Interviewer: The target is a GyrI-like domain-containing protein from Desulfovibrionaceae: MNVDIKMTGTHSIAYVRHTGPYMDCKTAWDELCAWAMPKGLLTPETLFFGIGHDDPEQTPEQDLRYDACITLRETPETEGNVQLGTIPAGQCAVALHVGPYETLGDSWREILKTWLPHSGHQYDCARASFEQYMNDPETTPPQELRTMLFVPIK

The starting binder is a nanobody: ELQLVESGGGLVQAGGSLTVSCAASGRPLSKFFNGWSRQAPGKERELVAGIFTSGFTSYADSVKGRFTISRDNAKNTLYLQMNSLKPEDTAMYYCAASRGWREVLYNPDKFDYWGQGTQVTVSG

Co-folded model of the target and the binder:
């Protein structure tokens, strides 16, 4: 695994929270984007993030919290389950995962449980880990999916 | 392969109602983002309503509250119920479908599949 240390910027986001198995998050994405589309909030510059708040090895699957997130350039009015938030700026360990989303857990385990303990850095518990979806899962073969992993460090 | 055929267009008086339908064959509509687009003479094509695979719906401001998109999965058919019709709703109405919504949302002419259209004319 190739891990880079980078300073990330602050992102203003809109999000919808999904509770349950992380792979069942499609309804949250559809609600978020149904809200965003008529408001003109989606552009080629929009970033797509996922925030898993709970460790699936320590939290029952039905209680896992996942936020489907898009970045914002302006502060819109919200509806339904859409909420506003931020991803804070800071130092992150960053790695690229190439492959099906079902294999993301392998890369998360490697960066958090193998790389981080030997890195000389500590996890920054004030910030959540997150992932960025670099290409569209609906039009990209699963083996070509690119996902960036971001681990807040101090 | 997915094929889309619209029907139900026609002439209607202002203030009236009309339902247009889109029969799909070859693949289930429920596996796609579906939409209704319209094009009036001399105007750009406009996405007026969309329905996601999850069932969430989205509407252009110009039709919100008057139009309702729905999908009958058993009949593999998409509907647009149009109420309180105005002369400015006069257009060719197209059924459309796409494998994913991300490309369509910032490139609205990028639906993968299109029907031939059905004309709706609102007089008065």
């Amino acid at each position: 695994m190739n891990v880079d240390i980078k300073m990330t910027g602050t992102h203003s986001i809109a999000y919808v929270r999904h509770t349950g198995p992380y792979m069942d998050c499609k309804t949250a994405w559809d609600e978020l984007c149904a809200w965003a589309m008529p408001k003109g909030l989606l552009t080629p510059e929009t970033l797509f993030f996922g925030i898993g708040h709970d460790d699936p090895e320590q939290t029952p699957e039905q209680d896992l919290r996942y936020d489907a997130c898009i970045t914002l350039r302006e502060t819109p009015e919200t509806e339904g389950n859409v909420q506003l938030g931020t991803i804070p700026a800071g130092q992150c360990a960053v790695a690229l995962h190439v492959g099906p989303y079902e294999t993301l857990g392998d890369s998360w385990r490697e960066i958090l449980k193998t790389w981080l303990p030997h890195s000389g850095h500590q996890y920054d518990c004030a910030r959540a880990s997150f992932e960025q979806y670099m290409n569209d899962p609906e039009t990209t073969p699963p083996q070509e999916l690119r996902t960036m992993l971001f681990v807040p460090i101090k | 392969e997915l094929q889309l055929v619209e029907s139900g267009g026609g002439l209607v008086q202002a203030g009236g109602s009309l339902t247009v339908s889109c029969a799909a064959s070859g693949r289930p509509l429920s596996k796609f983002f579906n939409g209704w687009s319209r094009q009036a003479p001399g105007k750009e094509r406009e996405l007026v309503a969309g329905i996601f695979t999850s069932g969430f719906t989205s509407y252009a401001d110009s039709v919100k509250g008057r139009f309702t998109i729905s999908r009958d999965n058993a009949k593999n058919t998409l509907y647009l119920q149009m109420n309180s019709l105005k002369p400015e709703d006069t257009a060719m109405y197209y059924c459309a479908a796409s494998r994913g919504w991300r490309e369509v949302l910032y490139n609205p002419d990028k639906f993968d599949y299109w029907g031939q259209g059905t004309q709706v004319t609102v007089s008065g």

How does it sit?

Designer: The structures and binding changes are all computed predictions, not measurements. Numbering runs sequentially along each chain, without an antibody scheme. The binder's CDR2 loop lays F52, T53, S54, F56 and S58 along a target helix, from K26 to A34. In CDR3, W101 and R102 meet target F48, while L105 and Y106 cover target M37 and the L42 to P44 loop. Framework residue L47 also rests on target M37.

Interviewer: What does the first swap, F56Y, do?

Designer: It scores about level with the start, which remains the parent sequence, the best design so far. Tyrosine keeps the contacts with target D30 and E31, reaches T27 and hydrogen-bonds to E31, all without a predicted gain.

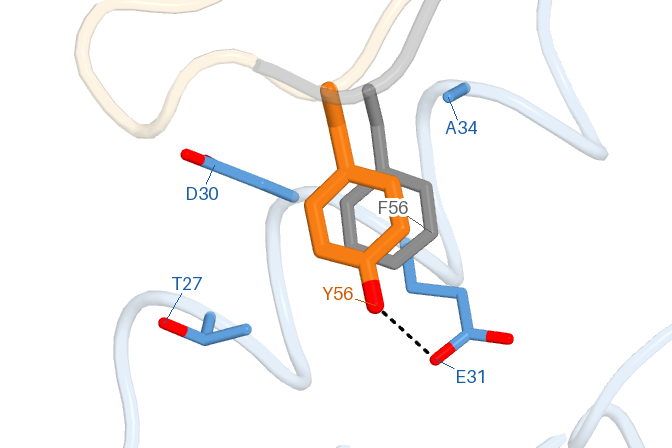
F56Y beside target T27, D30, E31 and A34, with the old side chain gray, the new one orange and target residues blue. Throughout, dashed lines are the polar contacts of just the one model drawn; the text counts only contacts that most of the models share.

Interviewer: And R102W, in CDR3?

Designer: Computed binding hardly moves, so arginine stays. It lies against target F48 and D136 and hydrogen-bonds to the N135 backbone. Tryptophan loses that bond but also covers target Y133 and P137, which may be an even trade.

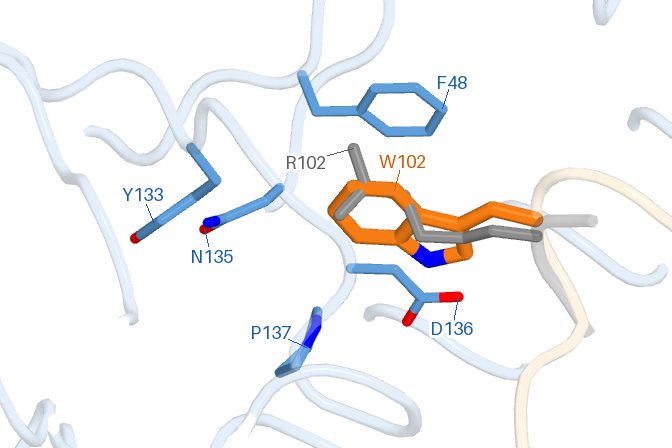
R102W with target F48, Y133, N135, D136 and P137.

Interviewer: What happens with F52V?

Designer: It scores far below the parent sequence. Phenylalanine sits on target D30, C33 and A34, whereas the valine variant cannot be placed reliably. A short, branched side chain probably cannot span that stretch of helix.

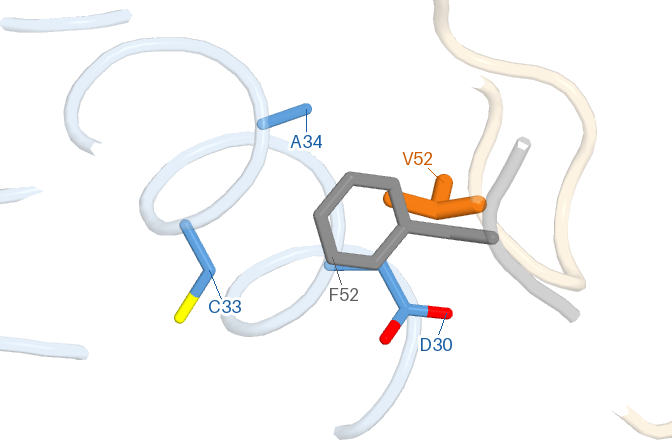
F52V with target D30, C33 and A34.

Interviewer: How about F56R?

Designer: Computed binding goes down sharply. Arginine might seem a natural partner for target D30 and E31, which the phenylalanine touches, but no dependable binding arrangement emerges. Nearby acids do not guarantee that a positive charge will fit.

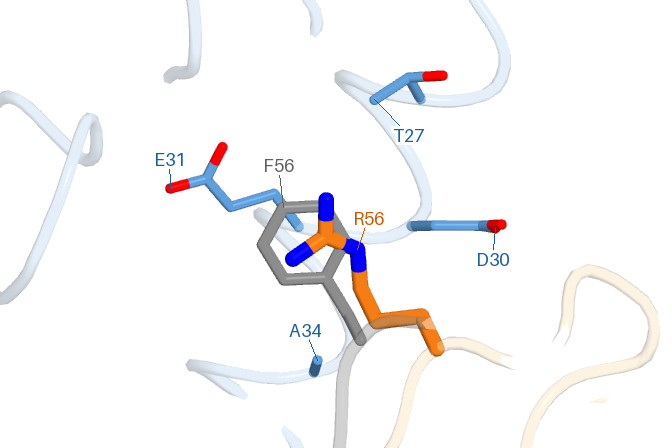
F56R with target T27, D30, E31 and A34.

Interviewer: What comes of T53S?

Designer: It ties with the parent sequence in silico and is not kept. Threonine leans on target K26, while serine, a methyl group smaller, hydrogen-bonds to it. Either small hydroxyl residue seems to serve.

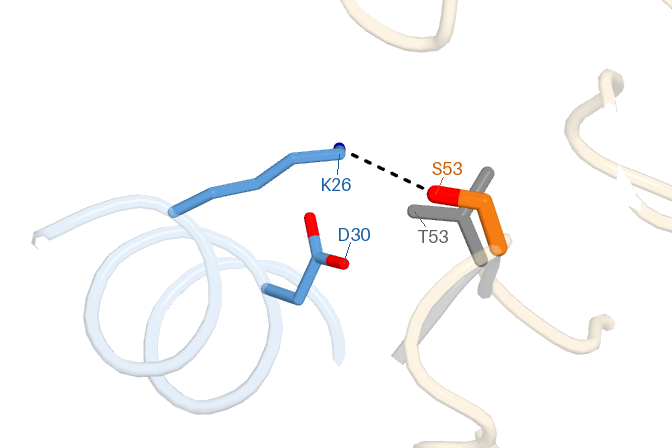
T53S with target K26 and D30.

Interviewer: And the step to R102N?

Designer: It underperforms badly in silico. Where arginine gave contacts with target F48, N135 and D136, asparagine leaves the binder's placement uncertain. Since tryptophan is tolerated, the position may need size and reach more than charge.

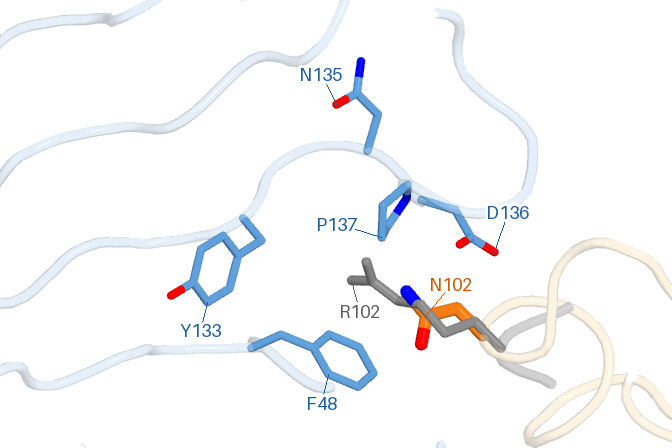
R102N with target F48, Y133, N135, D136 and P137.

Interviewer: What does F56I do?

Designer: It scores above the parent sequence and is carried forward. Isoleucine touches target D30 and E31 just as the ring did, and binder S54 loses a backbone hydrogen bond to D30. These contacts don't explain the gain, though they show that a ring is unnecessary here.

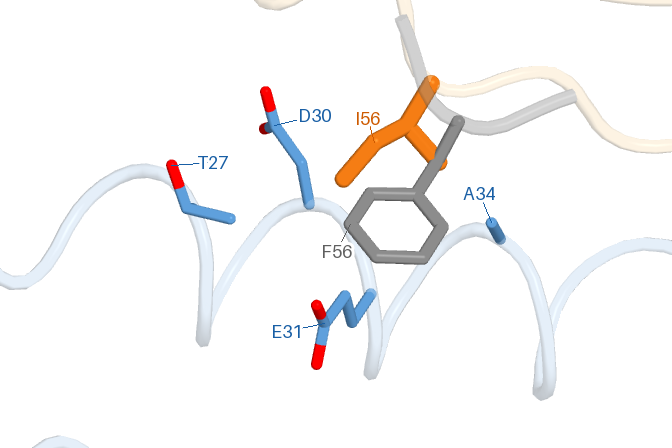
F56I with target T27, D30, E31 and A34.

Interviewer: With I56 in place, how does W101R fare?

Designer: Computed binding goes up, and R101 joins the parent sequence. Tryptophan rested on target C33 and F48. Arginine instead forms salt bridges with target D30 and E138, linking the helix to a separate loop. That pairing plausibly outweighs the like charge of target K26 nearby.

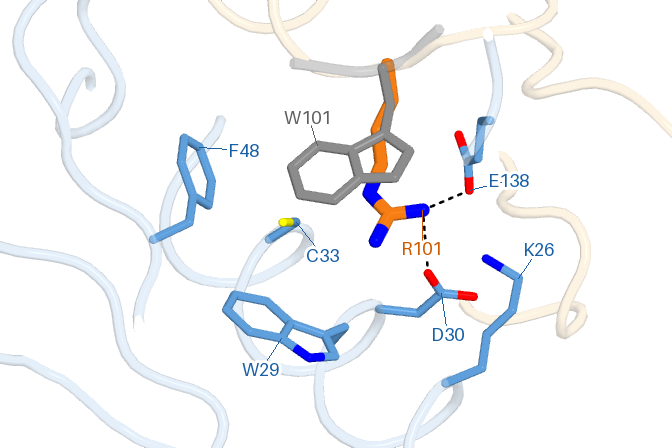
W101R with target K26, D30, C33, F48 and E138.

Interviewer: What about Y59F?

Designer: Computed binding is essentially unchanged, so tyrosine stays. Either ring only grazes target M37 and P38, which suggests that the hydroxyl has little to do at the interface.

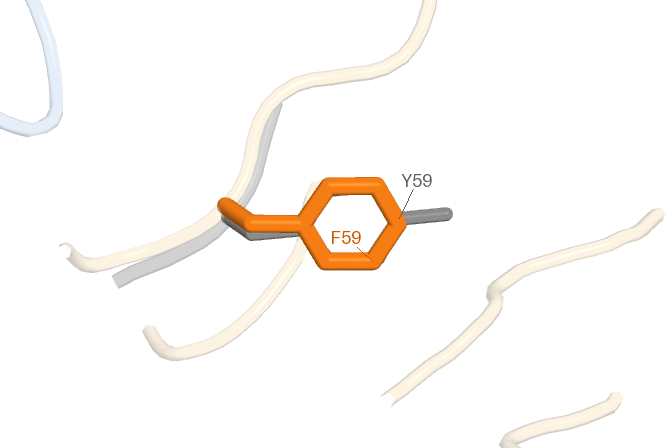
Y59F, with no target residue close enough to be drawn.

Interviewer: And F52I?

Designer: It falls far below the parent sequence in silico. Without the ring against target D30, C33 and A34, the prediction settles on no convincing complex. Isoleucine is hydrophobic too, so the size or flat shape of phenylalanine probably matters.

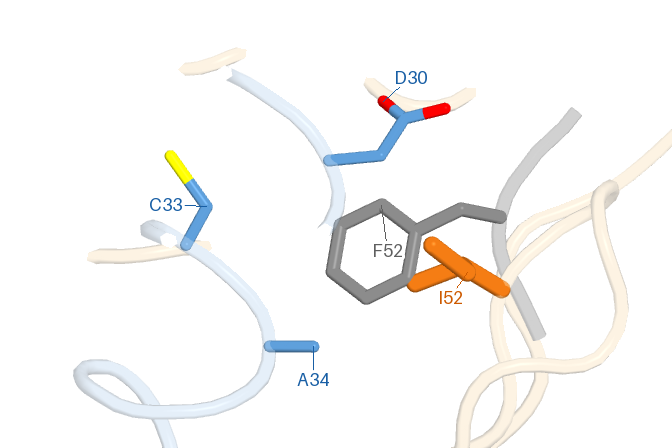
F52I with target D30, C33 and A34.

Interviewer: How does R102H turn out?

Designer: It scores below the parent sequence. Histidine still touches target F48 and D136, but arginine's hydrogen bond, now to the target Y133 backbone, gives way to a backbone bond with D136. Binder S54 also stops packing against target D30. The shorter side chain may seat the binder less well.

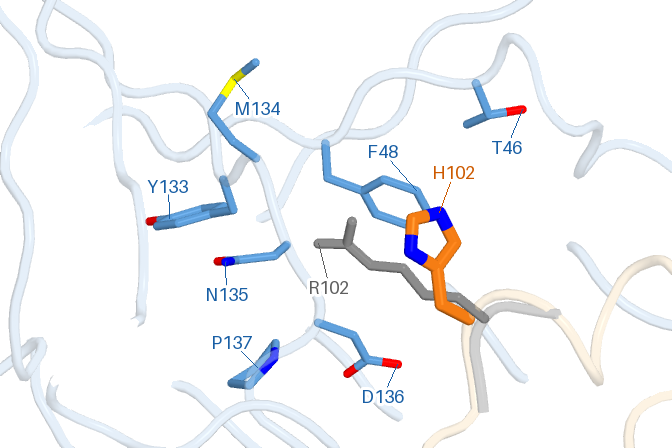
R102H with target F48, Y133, N135 and D136.

Interviewer: What happens with I56Y?

Designer: Computed binding drops steeply. Tyrosine retains isoleucine's contacts with target D30 and E31, adding T27 and a hydrogen bond to E31, so the contacts don't account for the loss. Tyrosine matched phenylalanine earlier, but the comparison is now with isoleucine, in a binder that also carries R101.

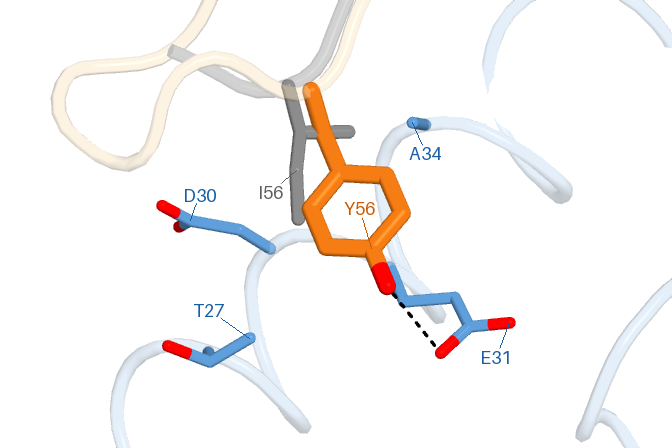
I56Y with target T27, D30, E31 and A34.

Interviewer: And the swap S58L?

Designer: It scores about the same, and serine remains. Serine hydrogen-bonds to the target A34 backbone and touches A34 and M37. Leucine gives up the bond and extends to target P38, so extra nonpolar contact perhaps compensates.

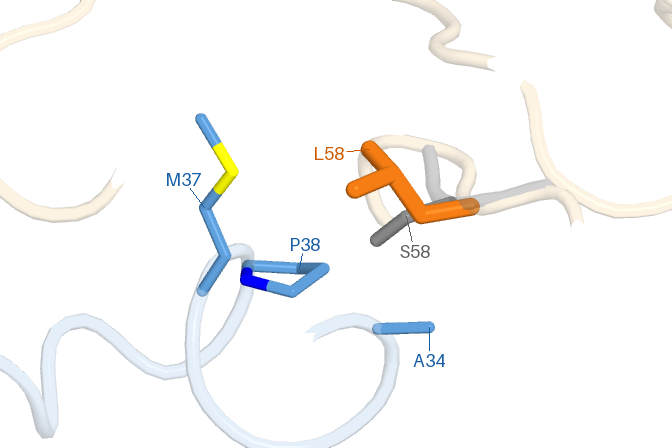
S58L with target A34, M37 and P38.

Interviewer: What does Y106I do?

Designer: It outperforms the parent sequence by a wide margin in silico and is kept, alongside I56 and R101. Both side chains lie on target L42, T43 and P44. The partners alone don't explain the gain, but a compact aliphatic group may fit this loop more snugly than a ring.

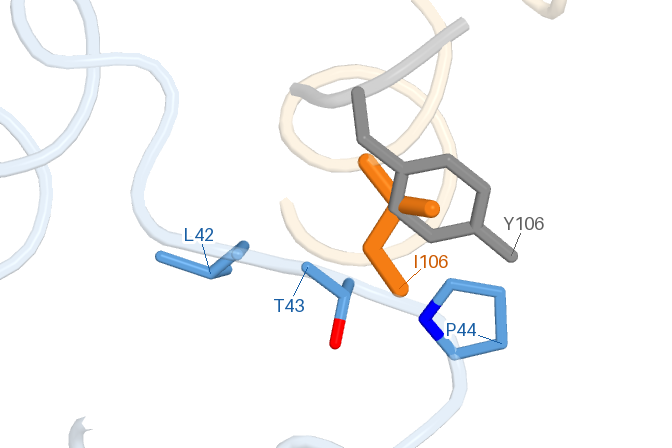
Y106I with target L42, T43 and P44.

Interviewer: And I106F, at the same position?

Designer: Computed binding goes down a long way. Phenylalanine meets the same three target residues. Elsewhere, binder F33 gains contact with target M37 as binder S58 loses it, and R102 hydrogen-bonds to the target N135 backbone. Both aromatic residues trail isoleucine, which points to the ring, more than tyrosine's hydroxyl, as the likely drawback.

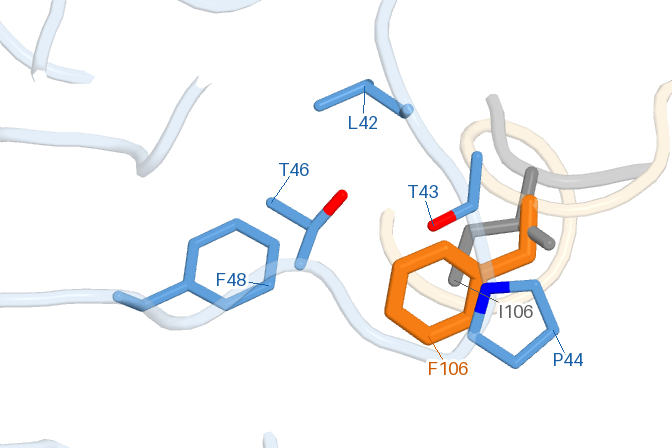
I106F with target L42, T43, P44, T46 and F48.

Interviewer: How does G100H fare?

Designer: It underperforms heavily in silico. Glycine just skims target D136, E138 and T139. Histidine presses against E138, and binder R101 loses a contact it has with target C33 in the parent sequence. A side chain here may crowd the arginine or restrict the bend of CDR3.

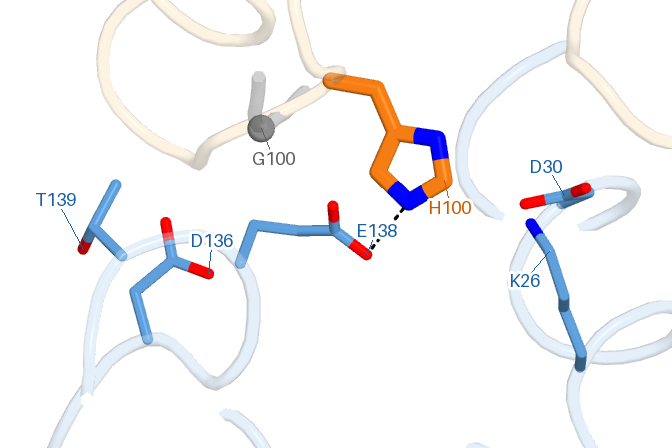
G100H with target K26, D30, D136, E138 and T139.

Interviewer: What about F52G?

Designer: This step scores far below the parent sequence. The ring's contacts with target D30, C33 and A34 vanish, and glycine makes no consistent ones. Binder R101 gains packing against target D30, but binder S54 loses it, and S58 loses its bond to the target A34 backbone. The ring therefore seems to help seat its CDR2 neighbours.

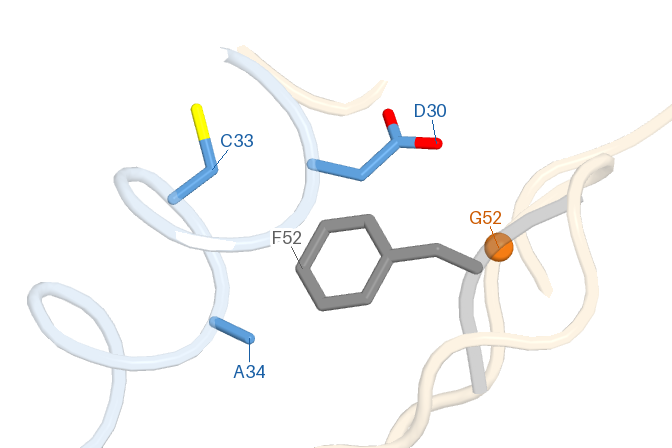
F52G with target D30, C33 and A34.

Interviewer: Which design comes out best overall?

Designer: The one carrying F56I, W101R and Y106I: ELQLVESGGGLVQAGGSLTVSCAASGRPLSKFFNGWSRQAPGKERELVAGIFTSGITSYADSVKGRFTISRDNAKNTLYLQMNSLKPEDTAMYYCAASRGRREVLINPDKFDYWGQGTQVTVSG

It scores far above the start, with a confidently predicted interface that also includes a salt bridge from framework K64 to target E79.

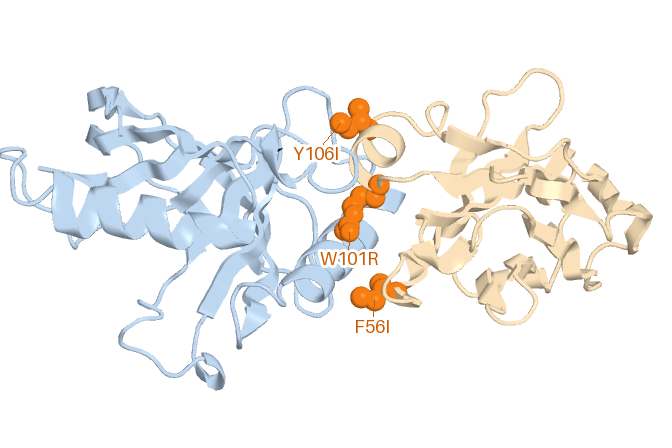
The whole final complex, with the target pale blue, the binder pale orange and the side chains that differ from the start as orange spheres.

Interviewer: So what does this target want from a binder?

Designer: Against the target helix, the predictions favor phenylalanine at binder position 52 and isoleucine at 56, with S54 hydrogen-bonding to target D30. In CDR3 they favor glycine at 100, arginine at 101 to bridge target D30 and E138, a large residue such as arginine or tryptophan at 102 over target F48 and D136, and isoleucine at 106 on the target's L42 to P44 loop. Binder positions 53, 58 and 59 tolerate the swaps tried, without benefit.

They argue against replacing the ring at 52 with a smaller side chain, shortening 102, putting histidine at 100, or choosing arginine at 56 or an aromatic residue at 56 or 106 over isoleucine. An added contact or hydrogen bond does not by itself mean stronger predicted binding.